Target, a WXG100 family type VII secretion target protein from Saccharopolyspora: MSDLTVTPADLRGWSGDCTDVANRIKSQLEPADSACADVRKALDDWDIADGVSGLQQRWEALNELLRDELDDAAEAFEESADQYDDDELRIVEWFRHLF

Starting design, a 73-residue minibinder: SRRLSESFLRRIASSYDARFSDDDKAVARTLRRRLDEALENDDEEVTHAIASLLLYVPGDADDALRFYARLFS

A model of the two together, with the target as the first chain:
Amino acid sequence: MSDLTVTPADLRGWSGDCTDVANRIKSQLEPADSACADVRKALDDWDIADGVSGLQQRWEALNELLRDELDDAAEAFEESADQYDDDELRIVEWFRHLF
Amino acid sequence: SRRLSESFLRRIASSYDARFSDDDKAVARTLRRRLDEALENDDEEVTHAIASLLLYVPGDADDALRFYARLFS
């Protein structure tokens, strides 16, 4: 038997890790508006400027989806920690697939 | 320390390809061509602008993977 027992403290720690990753994604995206604006200013091609805006919008939408999934996982880990029992191991396995 | 799993990275690359159109990919190719031209011409303003953009807004799935890998290094 090599598997470790999952505790409420483990679940709350994993909840915090999910929130931390979501915050890191948000912070890594903060310069995107300025970077896109710089490209639009540096280039004199209106088609490229339009294309850059579309690329940024779809990239931000993808990252919003991923952040929402992490926030949902964080909530699930906290709820599992509040009402801990062994049946919550499926949530643990989802988290392990992220790392 | 933690690193993103190979399974999650494949999900990111797949999600990027599913959400980005052929027009988006053409824009990304054009940006890379303009970056190469700016580097050849020593145009620091255009070089910095495009390089910074591609660092924060990936132009292809491989760049998207690098974006996520950097979150944990």

The site was a long, mostly helical surface. Target residues V21, I25, V39, V52, L55, W59, L62 and L66 gave it a nonpolar character, with charges at D17, R24, R58 and E69. All structures and outcomes here were computed, and remain unverified by experiment. Mutations refer to the binder, and each mutant was built on and compared with the baseline, the best design up to that point.

## Mutant 1: F8L/Y56Q

Binder F8 had no stable contact, while Y56 lay against target P31 and A32. The mutant underperformed in silico and was discarded. L8 reached target L70, but Q56 lost P31, suggesting that a ring covered this proline better than a flexible amide.

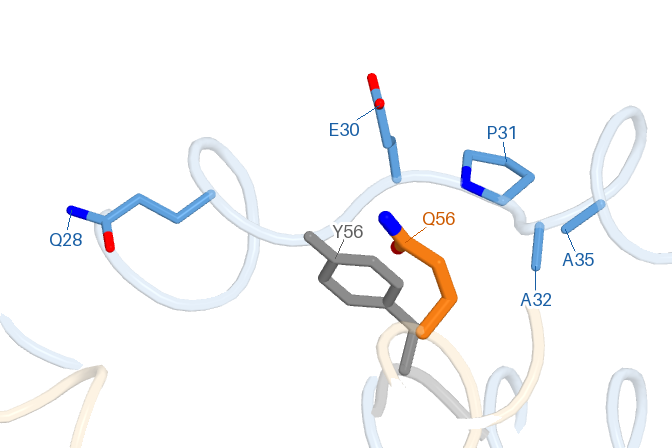
Y56Q beside target P31 and A32, with the old side chain gray, the new one orange and target residues blue. The close-ups each come from a single predicted structure, whose polar contacts are dashed; the text follows the consensus of the predictions, so the two can differ.

## Mutant 2: R3S/Y56W

Binder R3 grazed target F99, and Y56 covered target P31 and A32. The pair was predicted to be damaging. S3 made no lasting contact, and W56 found no new partners. The bulkier ring may have shifted its neighbors, since binder Y16 and A64 left target W59.

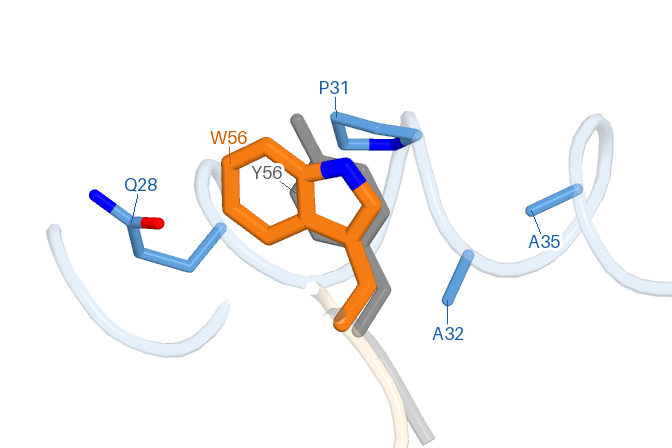
Y56W with target Q28, P31, A32 and A35.

## Mutant 3: F8M/A49M

Binder F8 lacked a steady partner, and A49 sat against target D38 and V39. These mutations were predicted to be tolerated, without displacing the baseline. M8 met target L66 and M49 traded V39 for A42, so the longer side chain at 49 apparently just moved the packing.

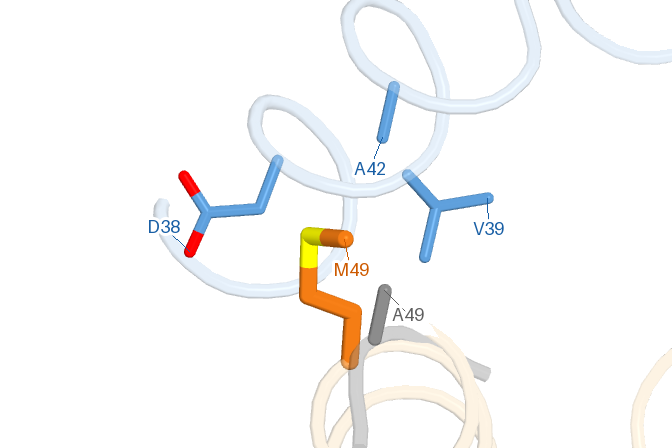
A49M with target D38, V39 and A42.

## Mutant 4: R19Y/F67M

Binder R19 touched target L62, and F67 touched target Q28, L29 and W59. In silico, the mutant was about level with the baseline, which was retained. Y19 spread across target A61, L62 and L65, whereas M67 kept only W59. Gain and loss may have cancelled.

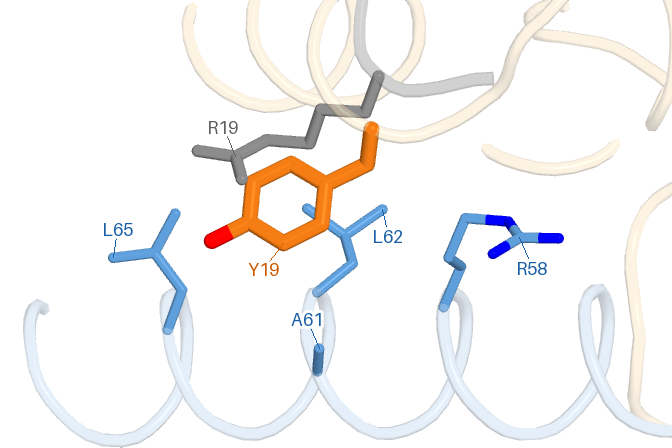
R19Y with target R58, A61, L62 and L65.

## Mutant 5: Y56H/F67Y

Binder Y56 rested on target P31 and A32, and F67 on target Q28, L29 and W59. This mutant outperformed the starting design in silico and became the baseline. H56 preserved the packing and the hydrogen bond from its backbone to target W59, while Y67 kept Q28 and W59. A compact ring at 56 and a hydroxyl near the target's glutamine plausibly suited these partly polar surroundings, though neither mutation was tested alone.

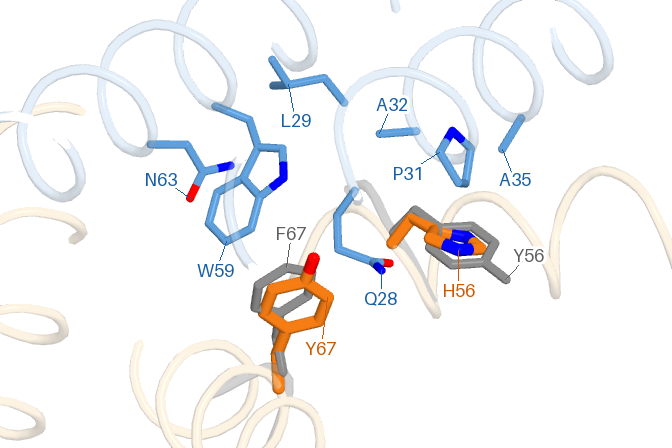
Y56H and F67Y with target Q28, P31, A32 and W59.

## Mutant 6: L53F/P58D

Binder L53 nestled against target C36, V39 and V52, and P58 against target W59. The combination was predicted to be severely damaging. F53 added target A35, L55 and Q56, and D58 still touched W59. Replacing a rigid proline with a charge beside the target's indole may have outweighed the extra packing.

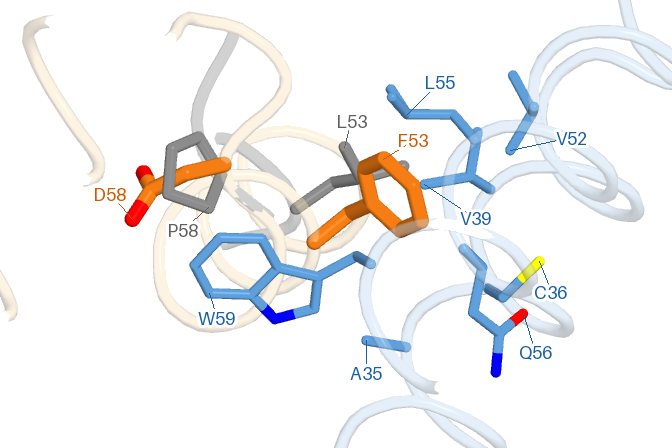
L53F and P58D with target C36, V39, V52 and W59.

## Mutant 7: S1E/L4F

Binder S1 had no regular partner, and L4 only brushed target V21. The change was predicted to be neutral and was not adopted. F4 settled among target D17, C18, V21, L70, L98 and F99, but E1 approached the like-charged D17. Repulsion could have offset the improved burial.

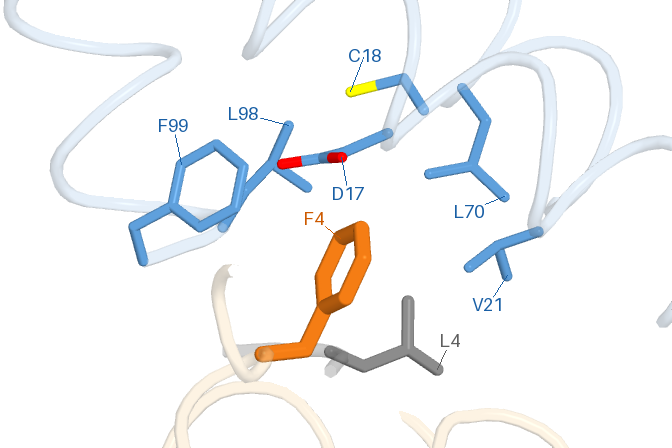
L4F with target D17, C18, V21, L70, L98 and F99.

## Mutant 8: S1Y/R34L

Binder S1 made no stable contact, while R34 lightly touched target L43, D45 and I48. The mutant underperformed by a wide margin in silico. Y1 skimmed target W14, and L34 only L43. Losing a positive charge near target D45 may have mattered, but such faint contacts hardly explained so large a drop.

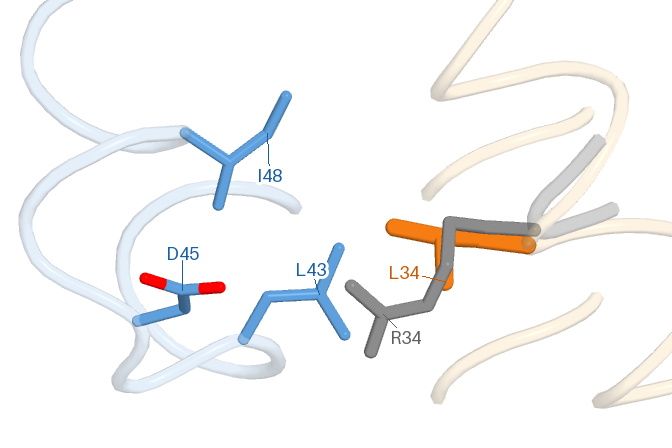
R34L with target L43, D45 and I48.

## Mutant 9: I50F/F72Q

Binder I50 grazed target V39 and L43, and F72 covered target V21, R24 and I25. These mutations were predicted to be highly damaging. The binder could not be placed reliably, leaving its new contacts unknown. Crowding at 50 or lost nonpolar cover at 72 were both possible causes.

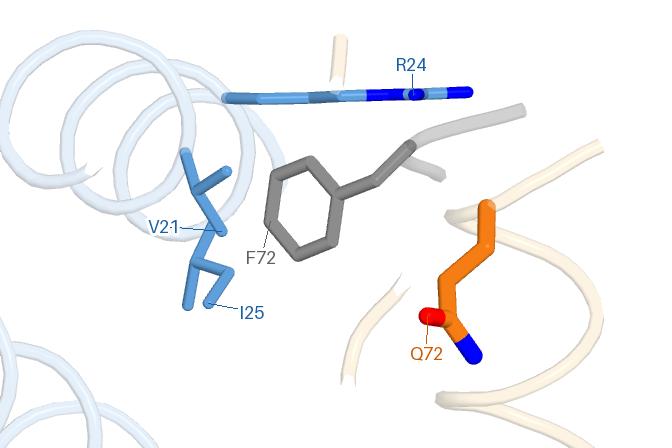
F72Q with target V21, R24 and I25.

## Mutant 10: R2Y/D24Q

Binder R2 had no steady contact in this baseline, whereas D24 lay against target L55 and formed a salt bridge with target R58. The mutant underperformed in silico. Y2 hydrogen-bonded to target D17 and met V21 and F99, but neutral Q24 scarcely reached the target. The lost charge pair probably cost more than the tyrosine supplied.

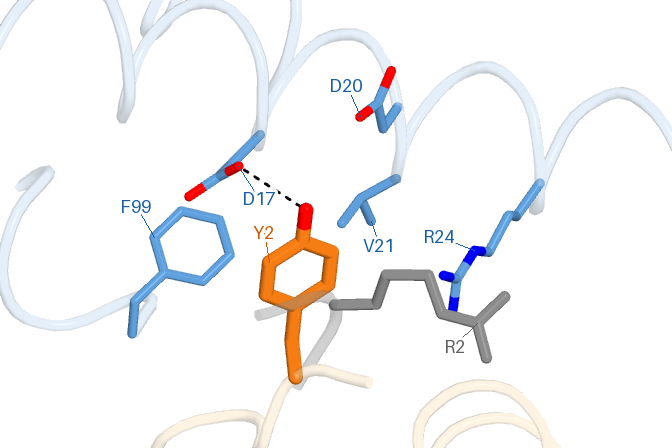
R2Y with target D17, V21 and F99.

## Mutant 11: L53F/Y68F

Binder L53 contacted target C36, V39 and V52, while Y68 lay on target I25, W59 and L66 and hydrogen-bonded to N63. The pair was predicted to be tolerated, and the baseline stayed. F53 added target A35 and L55, and F68 kept only I25 and L66. Phenylalanine evidently could fit at 53, casting suspicion on P58D in mutant 6.

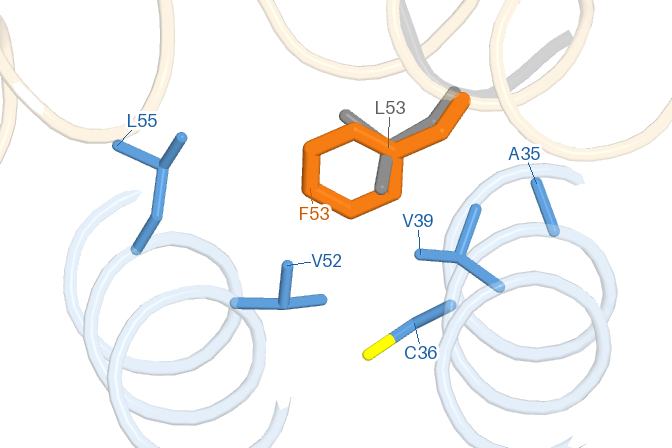
L53F with target A35, C36, V39, V52 and L55.

## Mutant 12: Y67R/F72Y

Binder Y67 leaned on target Q28 and W59, and F72 on target V21, R24 and I25. In silico, this mutant greatly underperformed the baseline. R67 held no stable contact, and Y72 retained only V21. Both patches seemed to suffer, one from losing a ring and the other from gaining a hydroxyl.

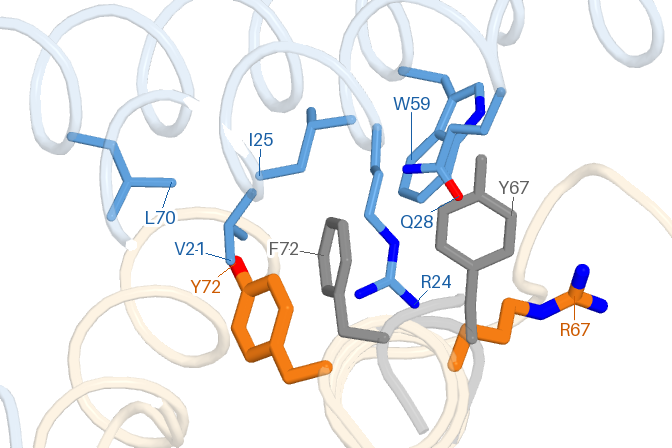
F72Y and Y67R with target V21, R24, I25, Q28 and W59.

## Mutant 13: L4Q/Y67E

Binder L4 was at the fringe of target V21, and Y67 lay against target Q28 and W59. The predicted damage was severe. No dependable binding mode emerged, so the cause was uncertain, although a charge had again replaced the ring beside target W59.

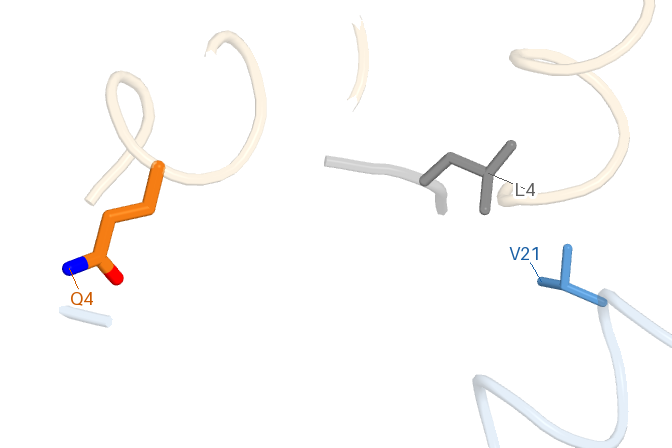
L4Q near target V21, with the mutant superimposed on the earlier design's pose.

## Mutant 14: L4R/F8H

Binder L4 brushed target V21, and F8 touched target L66 in this baseline. The mutant underperformed heavily in silico. Neither R4 nor H8 engaged the target steadily, suggesting that polar side chains were a poor match for this nonpolar stretch.

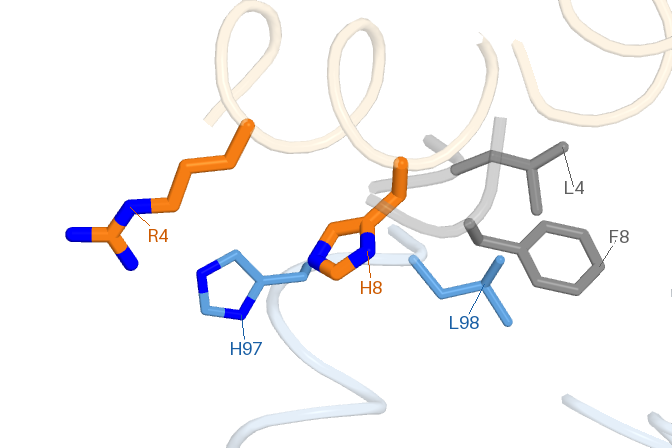
F8H and L4R near target H97 and L98, with the old binder superimposed on the new pose.

## Mutant 15: S1Y/F72W

Binder S1 lacked a stable partner, and F72 covered target V21, R24 and I25. Together, the mutations were predicted to be very damaging. Y1 met target W14, while W72 kept V21 but exchanged R24 and I25 for L70. The indole may have been too large, although S1Y, shared with mutant 8, could also have contributed.

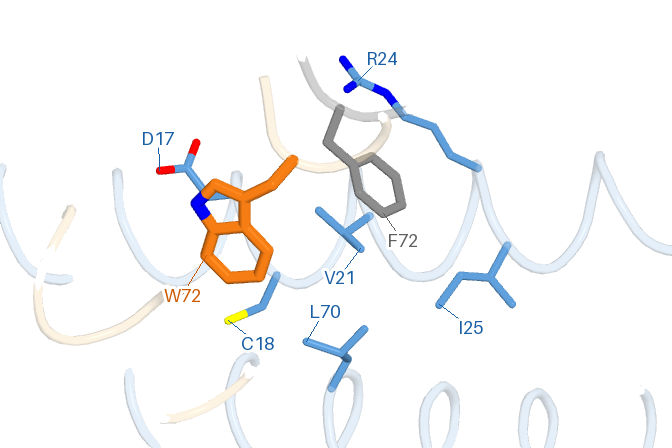
F72W with target V21, R24, I25 and L70.

## Mutant 16: D24E/F72R

Binder D24 touched target L55 and paired with target R58, while F72 rested on target V21, R24 and I25. The mutant underperformed sharply in silico. E24 preserved the salt bridge but lost L55, and R72 merely grazed the like-charged target R24. Uncovering target V21 and I25 was the likelier cause.

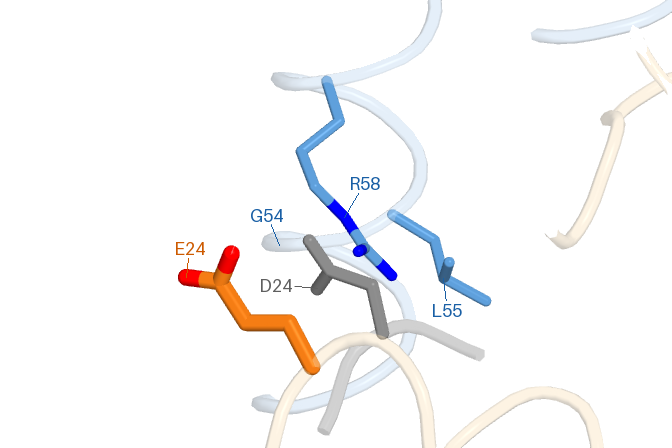
D24E with target G54, L55 and R58.

## Mutant 17: R34M/Y68V

Binder R34 skimmed target L43, D45 and I48, and Y68 contacted target I25, W59, N63 and L66. This pair was predicted to be damaging. M34 settled on L43, but V68 hardly reached even L66. Valine was probably too short to fill the space left by the ring.

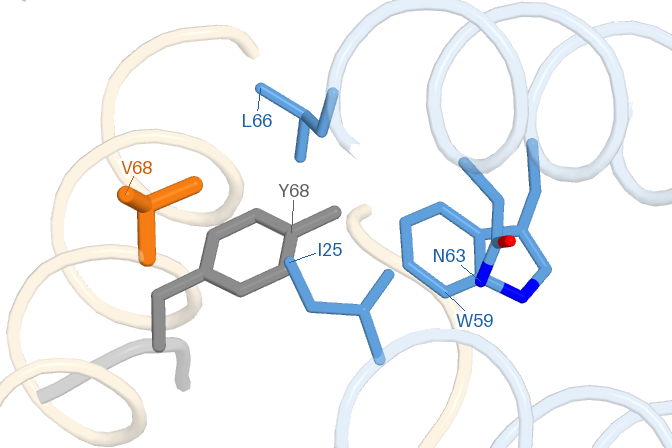
Y68V with target I25, W59, N63 and L66.

## Mutant 18: R19V/Y68F

Binder R19 touched target L62, while Y68 packed against target I25, W59 and L66 and hydrogen-bonded to N63. The combination was predicted to be advantageous and became the baseline. V19 contacted target R58 and L62, F68 kept the nonpolar packing without the hydrogen bond, and binder Y67 bonded to target Q28. Removing a positive charge near target R58 may have helped, but neither mutation was isolated.

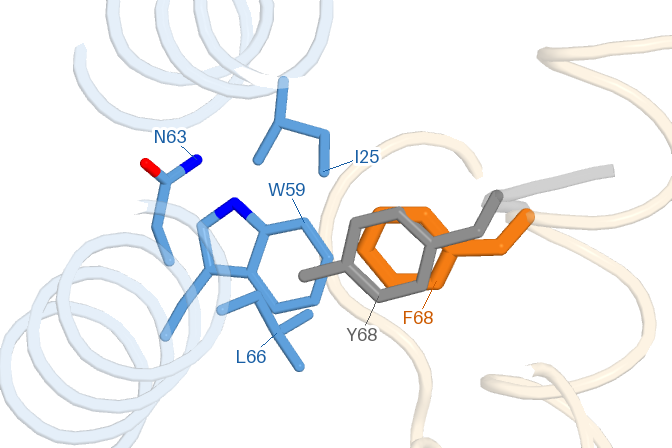
Y68F with target I25, W59, N63 and L66.

## Mutant 19: F20L/D23R

Binder F20 spanned target L55, R58, W59 and L62, whereas D23 had no lasting contact. The mutant underperformed in silico and was set aside. R23 formed a salt bridge with target D50, but L20 kept only R58, and binder V19 lost its contacts. A peripheral charge pair apparently could not replace central aromatic packing.

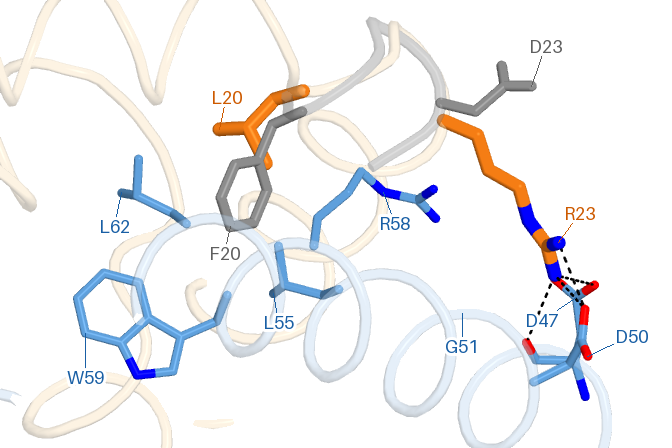
F20L and D23R with target D50, L55, R58, W59 and L62.

## Final design

The best design, mutant 18, carried R19V/Y56H/F67Y/Y68F: SRRLSESFLRRIASSYDAVFSDDDKAVARTLRRRLDEALENDDEEVTHAIASLLLHVPGDADDALRYFARLFS

It far outperformed the starting design in silico, and its interface was predicted with confidence.

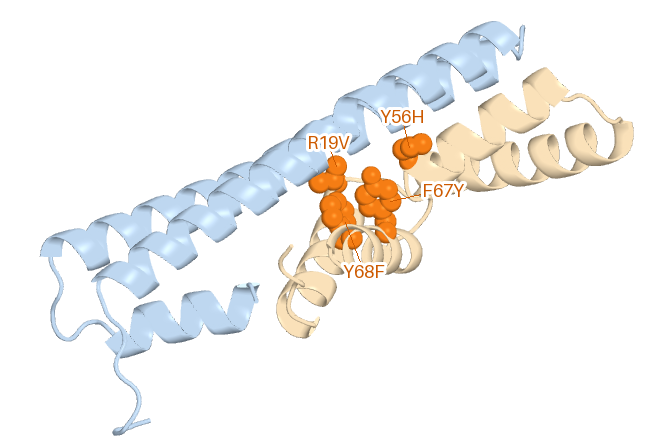
The final complex, with the target pale blue, the binder pale orange and side chains differing from the start as orange spheres.

The predictions favored aromatic cover of the target's nonpolar core: binder F20 over target L55, W59 and L62, Y67 against target Q28 and W59, F68 over target I25, W59 and L66, and F72 over target V21, R24 and I25. The hydroxyl at 68 appeared dispensable. Around these, the favored design placed histidine at 56 on target P31 and A32, valine at 19 by target L62, leucine at 53 against target V39 and V52, and proline at 58 beside target W59. Nonpolar residues at binder 4 and 8 and an acid at binder 24, facing target R58, also appeared preferable.

The predictions disfavored mutants with charges at binder 58 or 67, smaller aliphatic residues at 20 or 68, tyrosine at 1, or any tested replacement of F72 or R34. Because mutations came in pairs, these assignments remained inferences, but added peripheral contacts did not appear to compensate for weakened central packing.